The target was a RusA-like resolvase from Actinoplanes, possibly a single domain of it.

Target sequence: MTAATGTRTWVLRFPAPAEWLSANKRYKRRPDVAIRAWRQATALHARSAQLPRDLQQISVYATLHFTNDRRRDAHNYMAVVKCCVDGLVDYGLIPDDRREHLLWTAITEGDKVPAGPLKALGEIELRIVAEAS

Starting antibody Fv, numbered sequentially along its heavy (H:) and light (L:) chains: VH: EVQLQQSGVELVRAGSSVKMSCKASGYTFTSYIMNWVKQRPGQGLEWIGYNRPDIDSTTYNEKFKGKTTLTVDKSSNTAYMQLRSLTSEDSAVYFCARTLGSSSLGLLFYWGQGTTLTVSS VL: DIQMTQIPSSLSASLGDRVSISCRASQDIGLLLNWYQQKPDGTIKLLIYFASNLVSGVPSRFSGSGSGTDYSLTISNLEQEDIATYFCQQLDSNPFTFGGGTKLEIK

The predicted pose of the binder on its target:
Amino acid sequence: MTAATGTRTWVLRFPAPAEWLSANKRYKRRPDVAIRAWRQATALHARSAQLPRDLQQISVYATLHFTNDRRRDAHNYMAVVKCCVDGLVDYGLIPDDRREHLLWTAITEGDKVPAGPLKALGEIELRIVAEAS
Amino acid sequence: EVQLQQSGVELVRAGSSVKMSCKASGYTFTSYIMNWVKQRPGQGLEWIGYNRPDIDSTTYNEKFKGKTTLTVDKSSNTAYMQLRSLTSEDSAVYFCARTLGSSSLGLLFYWGQGTTLTVSS
Amino acid sequence: DIQMTQIPSSLSASLGDRVSISCRASQDIGLLLNWYQQKPDGTIKLLIYFASNLVSGVPSRFSGSGSGTDYSLTISNLEQEDIATYFCQQLDSNPFTFGGGTKLEIK
Repeated sequence: MTAATGTRTWVLRFPAPAEWLSANKRYKRRPDVAIRAWRQATALHARSAQLPRDLQQISVYATLHFTNDRRRDAHNYMAVVKCCVDGLVDYGLIPDDRREHLLWTAITEGDKVPAGPLKALGEIELRIVAEAS
Repeated sequence: EVQLQQSGVELVRAGSSVKMSCKASGYTFTSYIMNWVKQRPGQGLEWIGYNRPDIDSTTYNEKFKGKTTLTVDKSSNTAYMQLRSLTSEDSAVYFCARTLGSSSLGLLFYWGQGTTLTVSS
Repeated sequence: DIQMTQIPSSLSASLGDRVSISCRASQDIGLLLNWYQQKPDGTIKLLIYFASNLVSGVPSRFSGSGSGTDYSLTISNLEQEDIATYFCQQLDSNPFTFGGGTKLEIK
């Protein structure tokens, strides 16, 4: 019996839990609060969505949804994606973020979302693709 | 902006069935999960189940699986709950509630106003 | 089923007081706990999700804490509008059970 494609995809989309982390932004206060918030939110959303555990290889495609039309270079926000991947590791989706387990990360800017009670800072979408192992 | 408008008060006889509605607006209906919650007078909240419109799936609290049918109509952005074989135990307020995120199964942020059901013997 | 034990079932306090409501799960729920407020008119809103995340627009006098099986909601500087019934809910496994509720009154 020949296995079908082993590619599986999950999507986590949730409100930004803290300030966006940007390479161009100088932080006057400790950015570690925001780092922990992004990491923990990702782990909790993964658990709430009942994502699988112990996958061997994934790729993560992040889309950032801001609340305004300000011009941005999405690449400057890779620290956010790193925090989210750390959260996926904390959850147990993959053992760690080394190359044998995290094949690819990508980041892009998506459509503007209106600010609201839960998404005053916007939203992130993580599309997680598991490769056949 | 996001609104969940539930159907009106229901007064029905024991043994019959009722179908109540929850019309959603202000968001992409298929992108979020619709839950239902029961509250009997003077009592707490009970989670009934949810629909995932994007994959046409339904999940129930086992307690309600024989009593309820949860459906969605994607063309009208409306969720429905049907209760069958009504008894006085079914007299309650029933809420629909939409999740916070697209994957946060029972995390209920947007709530309807509730539909009051009274079952007469 | 995960049982959620909420204490106290009712609470009477004065304006300006600090009050706490306890919620205990029958097993570790990994911070997957929400707090809801139901006003006397029956309307329900989410106050806190994932144990400690305050919903935007909810007054900062509300806070949540806890881990594992033990969680609490704290209201500091109690105000008249806080008259309500408060419910916790676990999100870790089906069925997503609620606590029995805490009716808060201002004397």

All structures and outcomes described here were computed, and none was measured in an experiment.

The first candidate combined H:S104F and H:F109P in CDR-H3 and was a poorer predicted binder than the starting design. H:Ser104 had grazed His45 and Ser48 (residues without a prefix are the target's), whereas the bulkier phenylalanine found no steady partner. H:Phe109 had lain against Pro117 and Leu118, but proline kept only Leu118. H:Leu105 also lost Gln50. Either swap could have been responsible, and the starting design remained the current lead.

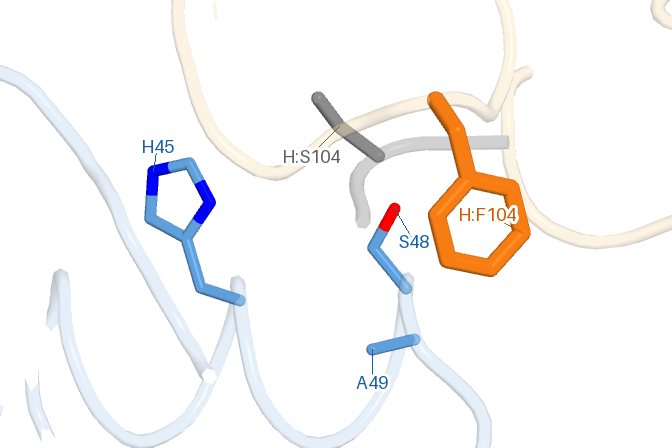
H:S104F is shown near target His45, Ser48 and Ala49, with the old side chain gray, the new one orange and target residues blue. These views use one predicted model apiece and draw its polar contacts as dashes; only those that persist from model to model count as bonds in the text.

Pairing L:G30L with L:L32I in CDR-L1 made the antibody far less likely to bind, by the model. In the current lead, L:Gly30 skimmed Leu44 and Arg47 on a target helix, and L:Leu32 rested against Arg47 and Ser48. The candidate could not be placed reliably on the target, so there were no new contacts to compare.

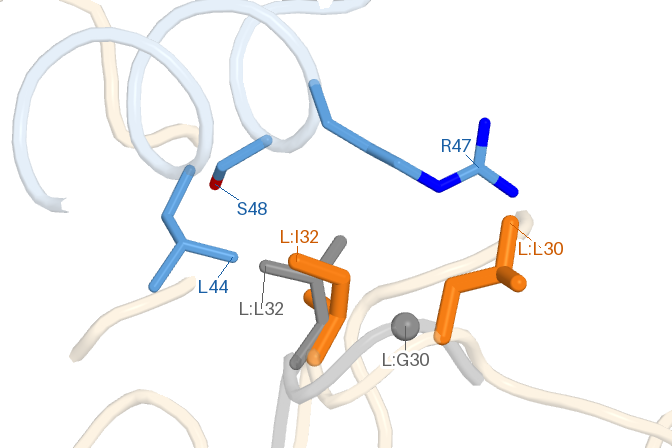
L:G30L and L:L32I are shown with target Leu44, Arg47 and Ser48.

The CDR-H3 swap H:L100Y left the prediction essentially unchanged. Leucine had contacted both Pro15 and Leu118, while tyrosine retained only Pro15. The position apparently tolerated an aromatic ring without profiting from it, and the leucine stayed.

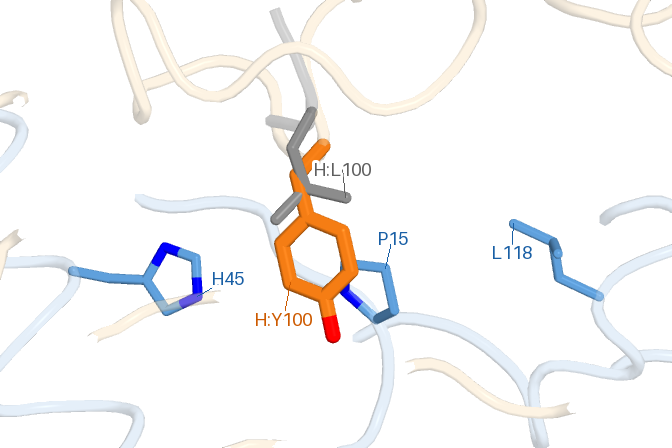
H:L100Y is shown with target Pro15, His45 and Leu118.

On its own, L:L32I was computed to be favorable and became the current lead. Isoleucine kept Arg47 and Ser48 and also reached Leu44. Elsewhere, L:Tyr49 settled against Leu118 and L:Asp92 gained a backbone hydrogen bond to Gln50, although H:Leu105 let go of that residue. Isoleucine branches closer to the backbone than leucine, a shape that may have fitted the helix surface better. The result also implicated L:G30L, alone or in combination, in the earlier pair's setback.

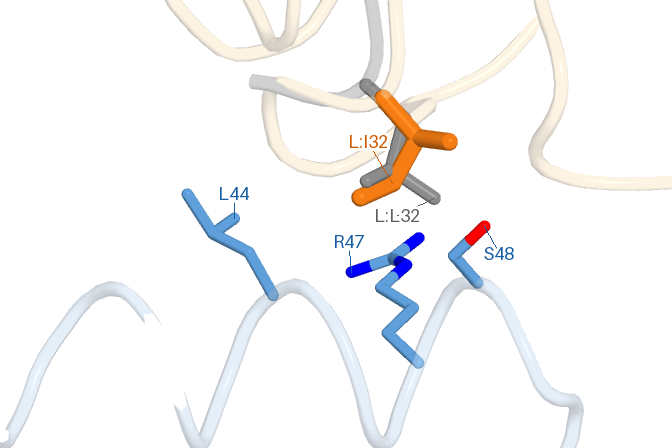
L:L32I is shown with target Leu44, Arg47 and Ser48.

Next came H:G101A with H:S102R in CDR-H3, a candidate that was superior by the score. Glycine had made no lasting contact, but alanine's methyl group met Phe14 on a target strand. Where serine had only brushed Arg13, arginine lay along it, formed a backbone-to-backbone hydrogen bond with it and made a salt bridge to Glu123. H:Leu105 regained Gln50. These gains presumably outweighed the repulsion between the neighboring arginines. Both swaps were carried forward, with their separate contributions unknown.

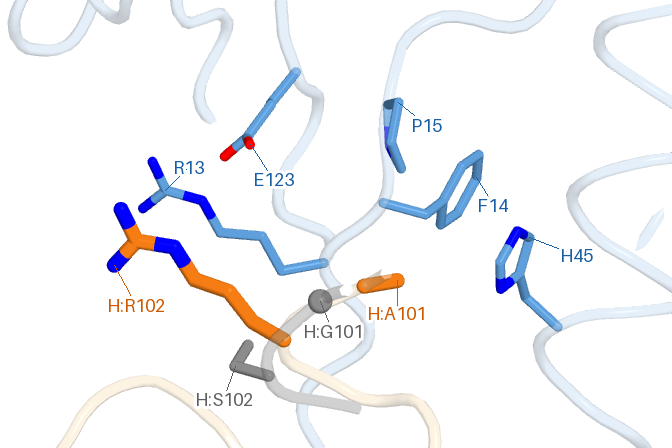
H:G101A and H:S102R are shown with target Arg13, Phe14, Pro15, His45 and Glu123.

Shortening a CDR-H1 side chain with H:I33V gave a poorer predicted binder. Neither isoleucine nor valine held a steady contact with the target, though H:Leu105 again lost Gln50. The isoleucine may have supported the binding loops from behind, but the contacts did not establish a cause. It was retained.

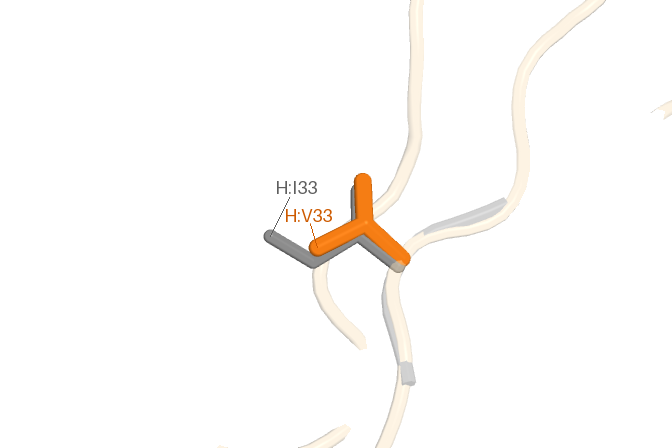
H:I33V is shown, with no target residue close enough to be drawn.

With L:S93A and L:N94R in CDR-L3, the candidate was about as likely to bind as the current lead, by the model. Both positions only skirted Gln50, before and after, so the added positive charge found no evident use. H:Leu105 slipped off Gln50 here too, suggesting that this contact alone did not decide outcomes. Neither swap was kept.

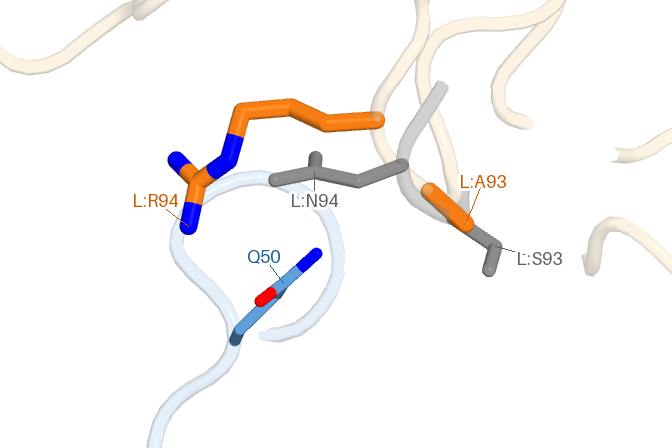
L:S93A and L:N94R are shown with target Gln50.

The combination of H:Y32R in CDR-H1 and L:I32W in CDR-L1 was computed to be strongly unfavorable. H:Tyr32 had been in marginal contact with Glu123, and L:Ile32 had fitted against Leu44, Arg47 and Ser48. The candidate had no dependable binding arrangement. Tryptophan may have been too large for the space beside the helix, although the arginine could also have been at fault.

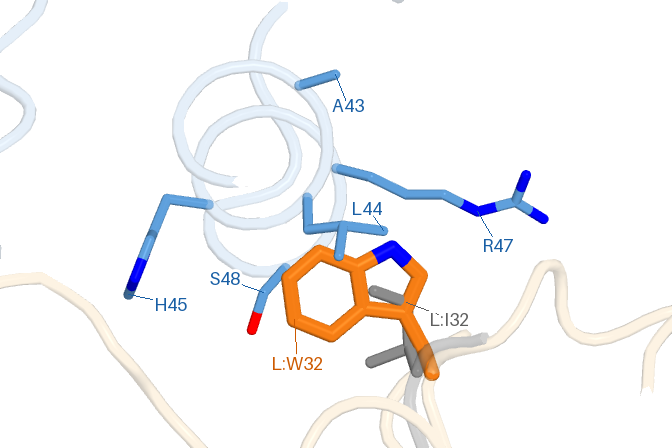
L:I32W is shown with target Ala43, Leu44, His45, Arg47 and Ser48, with the variant laid onto the earlier design's pose.

Introducing H:R102Q together with the CDR-L2 swap L:S56Y made no appreciable difference to the score. Glutamine gave up arginine's backbone hydrogen bond, packing and salt bridge, retaining only a glancing contact with Arg13, but it also removed the pairing of like charges. Tyrosine kept serine's contact with Leu118 and added Lys119. Gains and losses may have canceled, or both swaps may have mattered little. The current lead stood.

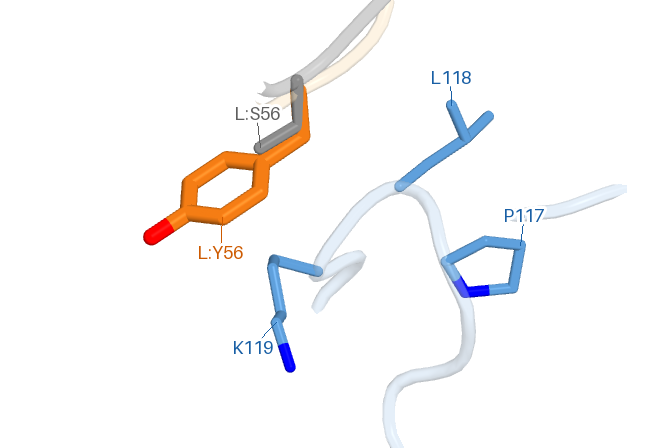
L:S56Y is shown with target Pro117, Leu118 and Lys119.

A candidate carrying L:G30P and L:L31I in CDR-L1 was a much poorer predicted binder. Proline pressed against Arg47, which glycine had merely grazed, and isoleucine contacted Leu44 as leucine had. H:Ser104 gained a hydrogen bond to Ser48, while L:Ile32 lost its contact there. This modest exchange hardly explained so large a drop. Both candidates that replaced L:Gly30 fared badly, hinting that the loop needed glycine's small size or backbone freedom, though each carried a second swap.

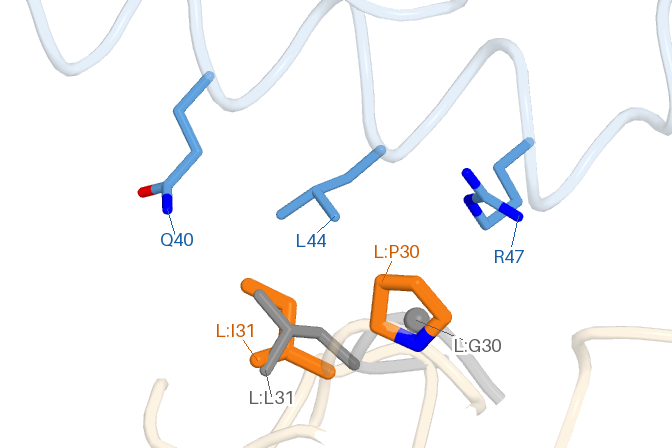
L:G30P and L:L31I are shown with target Gln40, Leu44 and Arg47.

The single framework swap L:Y49V was far inferior by the score. Tyrosine had leaned against Leu118 in a target loop, and the shorter valine made no steady contact with the target. The aromatic ring probably supplied the reach and surface needed to cover that hydrophobic side chain. Even outside the CDRs, one residue could weigh heavily on the prediction.

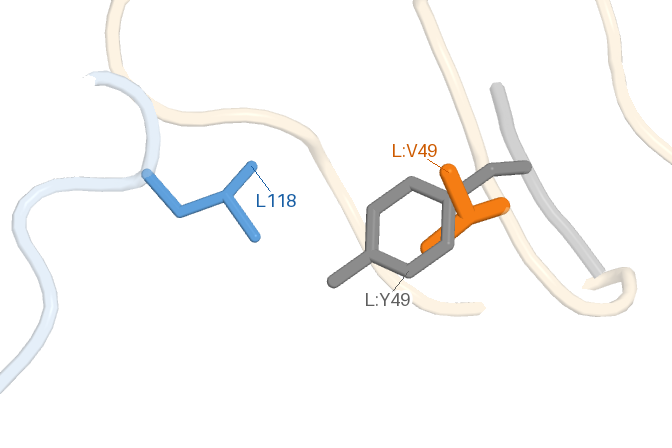
L:Y49V is shown with target Leu118.

Together, H:L105F in CDR-H3 and L:I29L in CDR-L1 left the antibody less likely to bind, by the model. H:Leu105 had spanned Ala49 and Gln50, whereas phenylalanine contacted only Ala49. L:Leu29 made a backbone hydrogen bond to Arg47, which isoleucine had scarcely reached, and H:Tyr32 gained a hydrogen bond to Glu123. The extra hydrogen bonds did not bring a better result, and the contacts left the cause unclear. The pair was discarded.

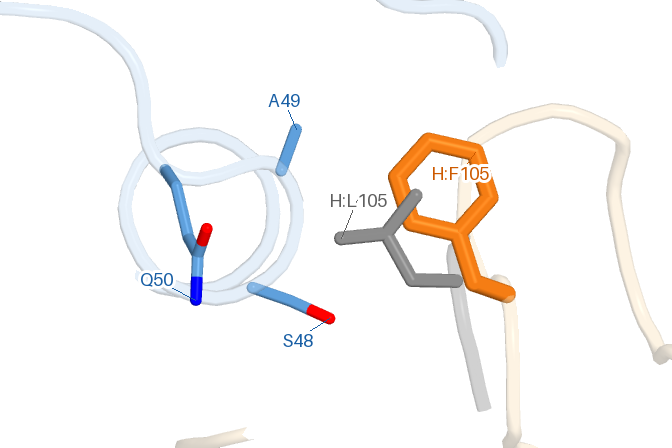
H:L105F is shown with target Ser48, Ala49 and Gln50.

The CDR-L3 swaps L:L91F and L:S93G produced a better predicted binder. Phenylalanine sat against Ser48, which leucine had only brushed, while glycine gave up serine's faint contact with Gln50. In CDR-H3, H:Ser104 gained a hydrogen bond to Ser48, and H:Leu105 formed a backbone-to-backbone one with the same residue. The ring may have filled a gap, or the glycine may have let the loops settle around the end of the helix. This candidate became the current lead, with both swaps kept.

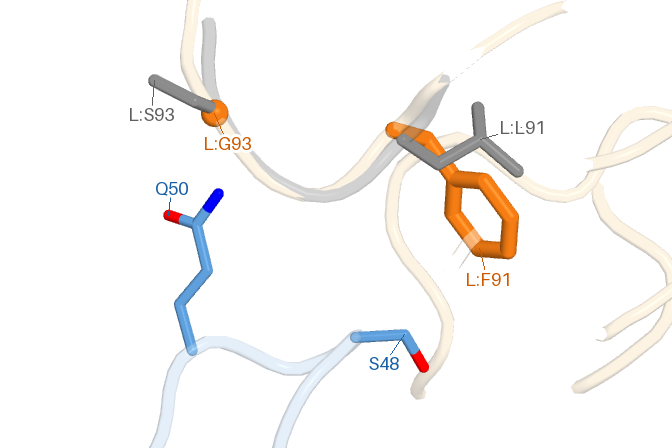
L:L91F and L:S93G are shown with target Ser48 and Gln50.

By itself, H:R102P was computed to be highly unfavorable. In the current lead, the arginine no longer bridged to Glu123, but it still lay along Arg13 and shared a backbone hydrogen bond with it. Proline made only slight contact with Arg13, and the antibody bound differently in the model. Glutamine had also lost that hydrogen bond, in a paired swap with no net cost, so the likelier explanation was that proline's rigid ring distorted CDR-H3.

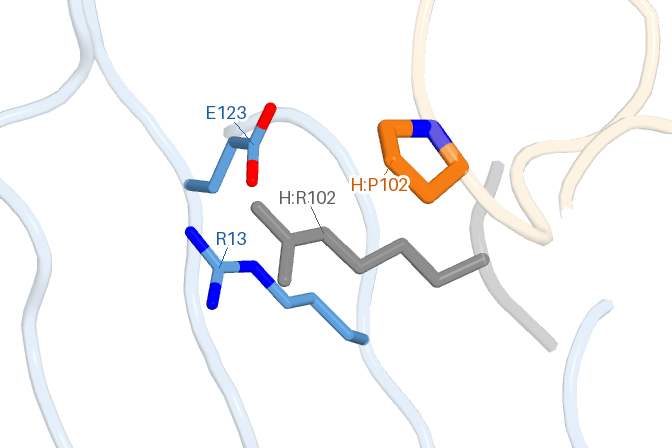
H:R102P is shown with target Arg13 and Glu123.

Combining the framework swap L:Y49G with L:D92N in CDR-L3 yielded a far poorer predicted binder. Glycine kept only a trace of tyrosine's contact with Leu118. Neutral asparagine could not replace aspartate's salt bridge with Arg47 and, with the antibody in a different position, instead touched and hydrogen-bonded to Gln40. The result agreed with the earlier cost of removing L:Tyr49, but the salt bridge's own share could not be separated out.

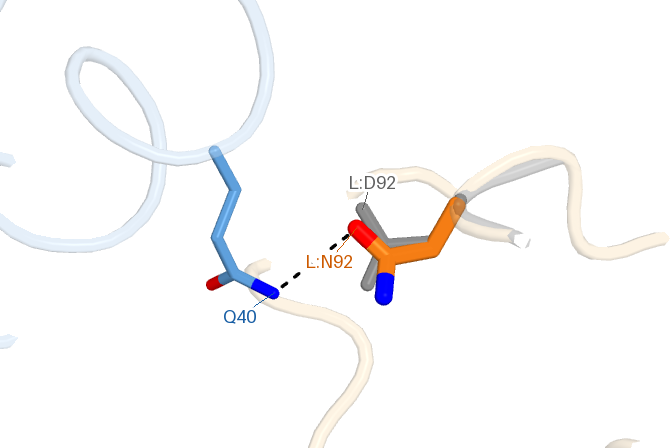
L:D92N is shown with target Gln40, with the old binder laid onto the new pose.

The best design overall was therefore the one carrying H:G101A, H:S102R, L:L32I, L:L91F and L:S93G. It was far superior to the starting design by the score, and its interface was modelled with confidence.

Final sequence: VH: EVQLQQSGVELVRAGSSVKMSCKASGYTFTSYIMNWVKQRPGQGLEWIGYNRPDIDSTTYNEKFKGKTTLTVDKSSNTAYMQLRSLTSEDSAVYFCARTLARSSLGLLFYWGQGTTLTVSS VL: DIQMTQIPSSLSASLGDRVSISCRASQDIGLILNWYQQKPDGTIKLLIYFASNLVSGVPSRFSGSGSGTDYSLTISNLEQEDIATYFCQQFDGNPFTFGGGTKLEIK

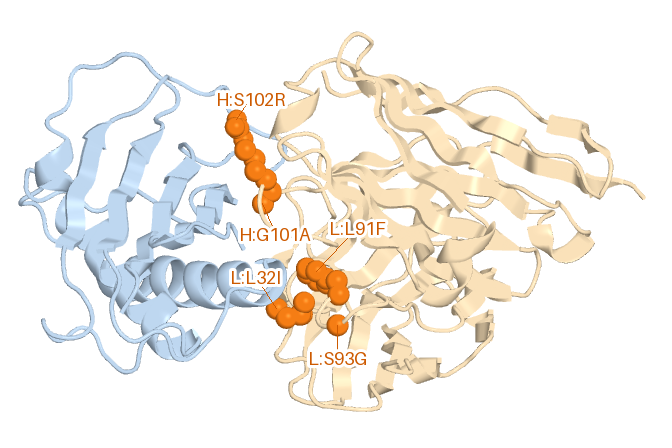
The whole final complex is shown with the target pale blue, the binder pale orange and the side chains that differ from the start as orange spheres.

The predictions favored a binder that engaged three parts of this target. Along the helix, Leu44, His45, Arg47 and Ser48 were covered by hydrophobic side chains: L:Leu31, L:Ile32, L:Phe50 and L:Phe91, with isoleucine preferred to leucine at L:32. Polar partners completed this patch, with the acidic L:Asp92 facing Arg47 and the small hydroxyl of H:Ser104 bonding to His45 and Ser48. H:Leu105 added a backbone bond to Ser48 and covered Ala49 and Gln50.

On the strand from Leu12 to Phe14, the favored design placed a small H:Ala101 against Phe14, a non-proline residue at H:102 that paired with the Arg13 backbone, and H:Ser103 against Leu12 with a further bond to that backbone. A positive charge at H:102 was not shown to be necessary. At the Pro117 and Leu118 loop, the model favored mainly aromatic and aliphatic cover. L:Tyr49, the most clearly supported of these residues, joined H:Leu100 and L:Ser56 at Leu118, while H:Phe109 and H:Tyr110 met Pro117.

The clearest changes to avoid, according to the predictions, were shrinking L:Tyr49, placing proline at H:102 and trimming H:Ile33. Paired swaps gave weaker grounds for caution about replacing L:Gly30 or H:Phe109, neutralizing L:Asp92, or putting large aromatic rings at L:32, H:104 or H:105.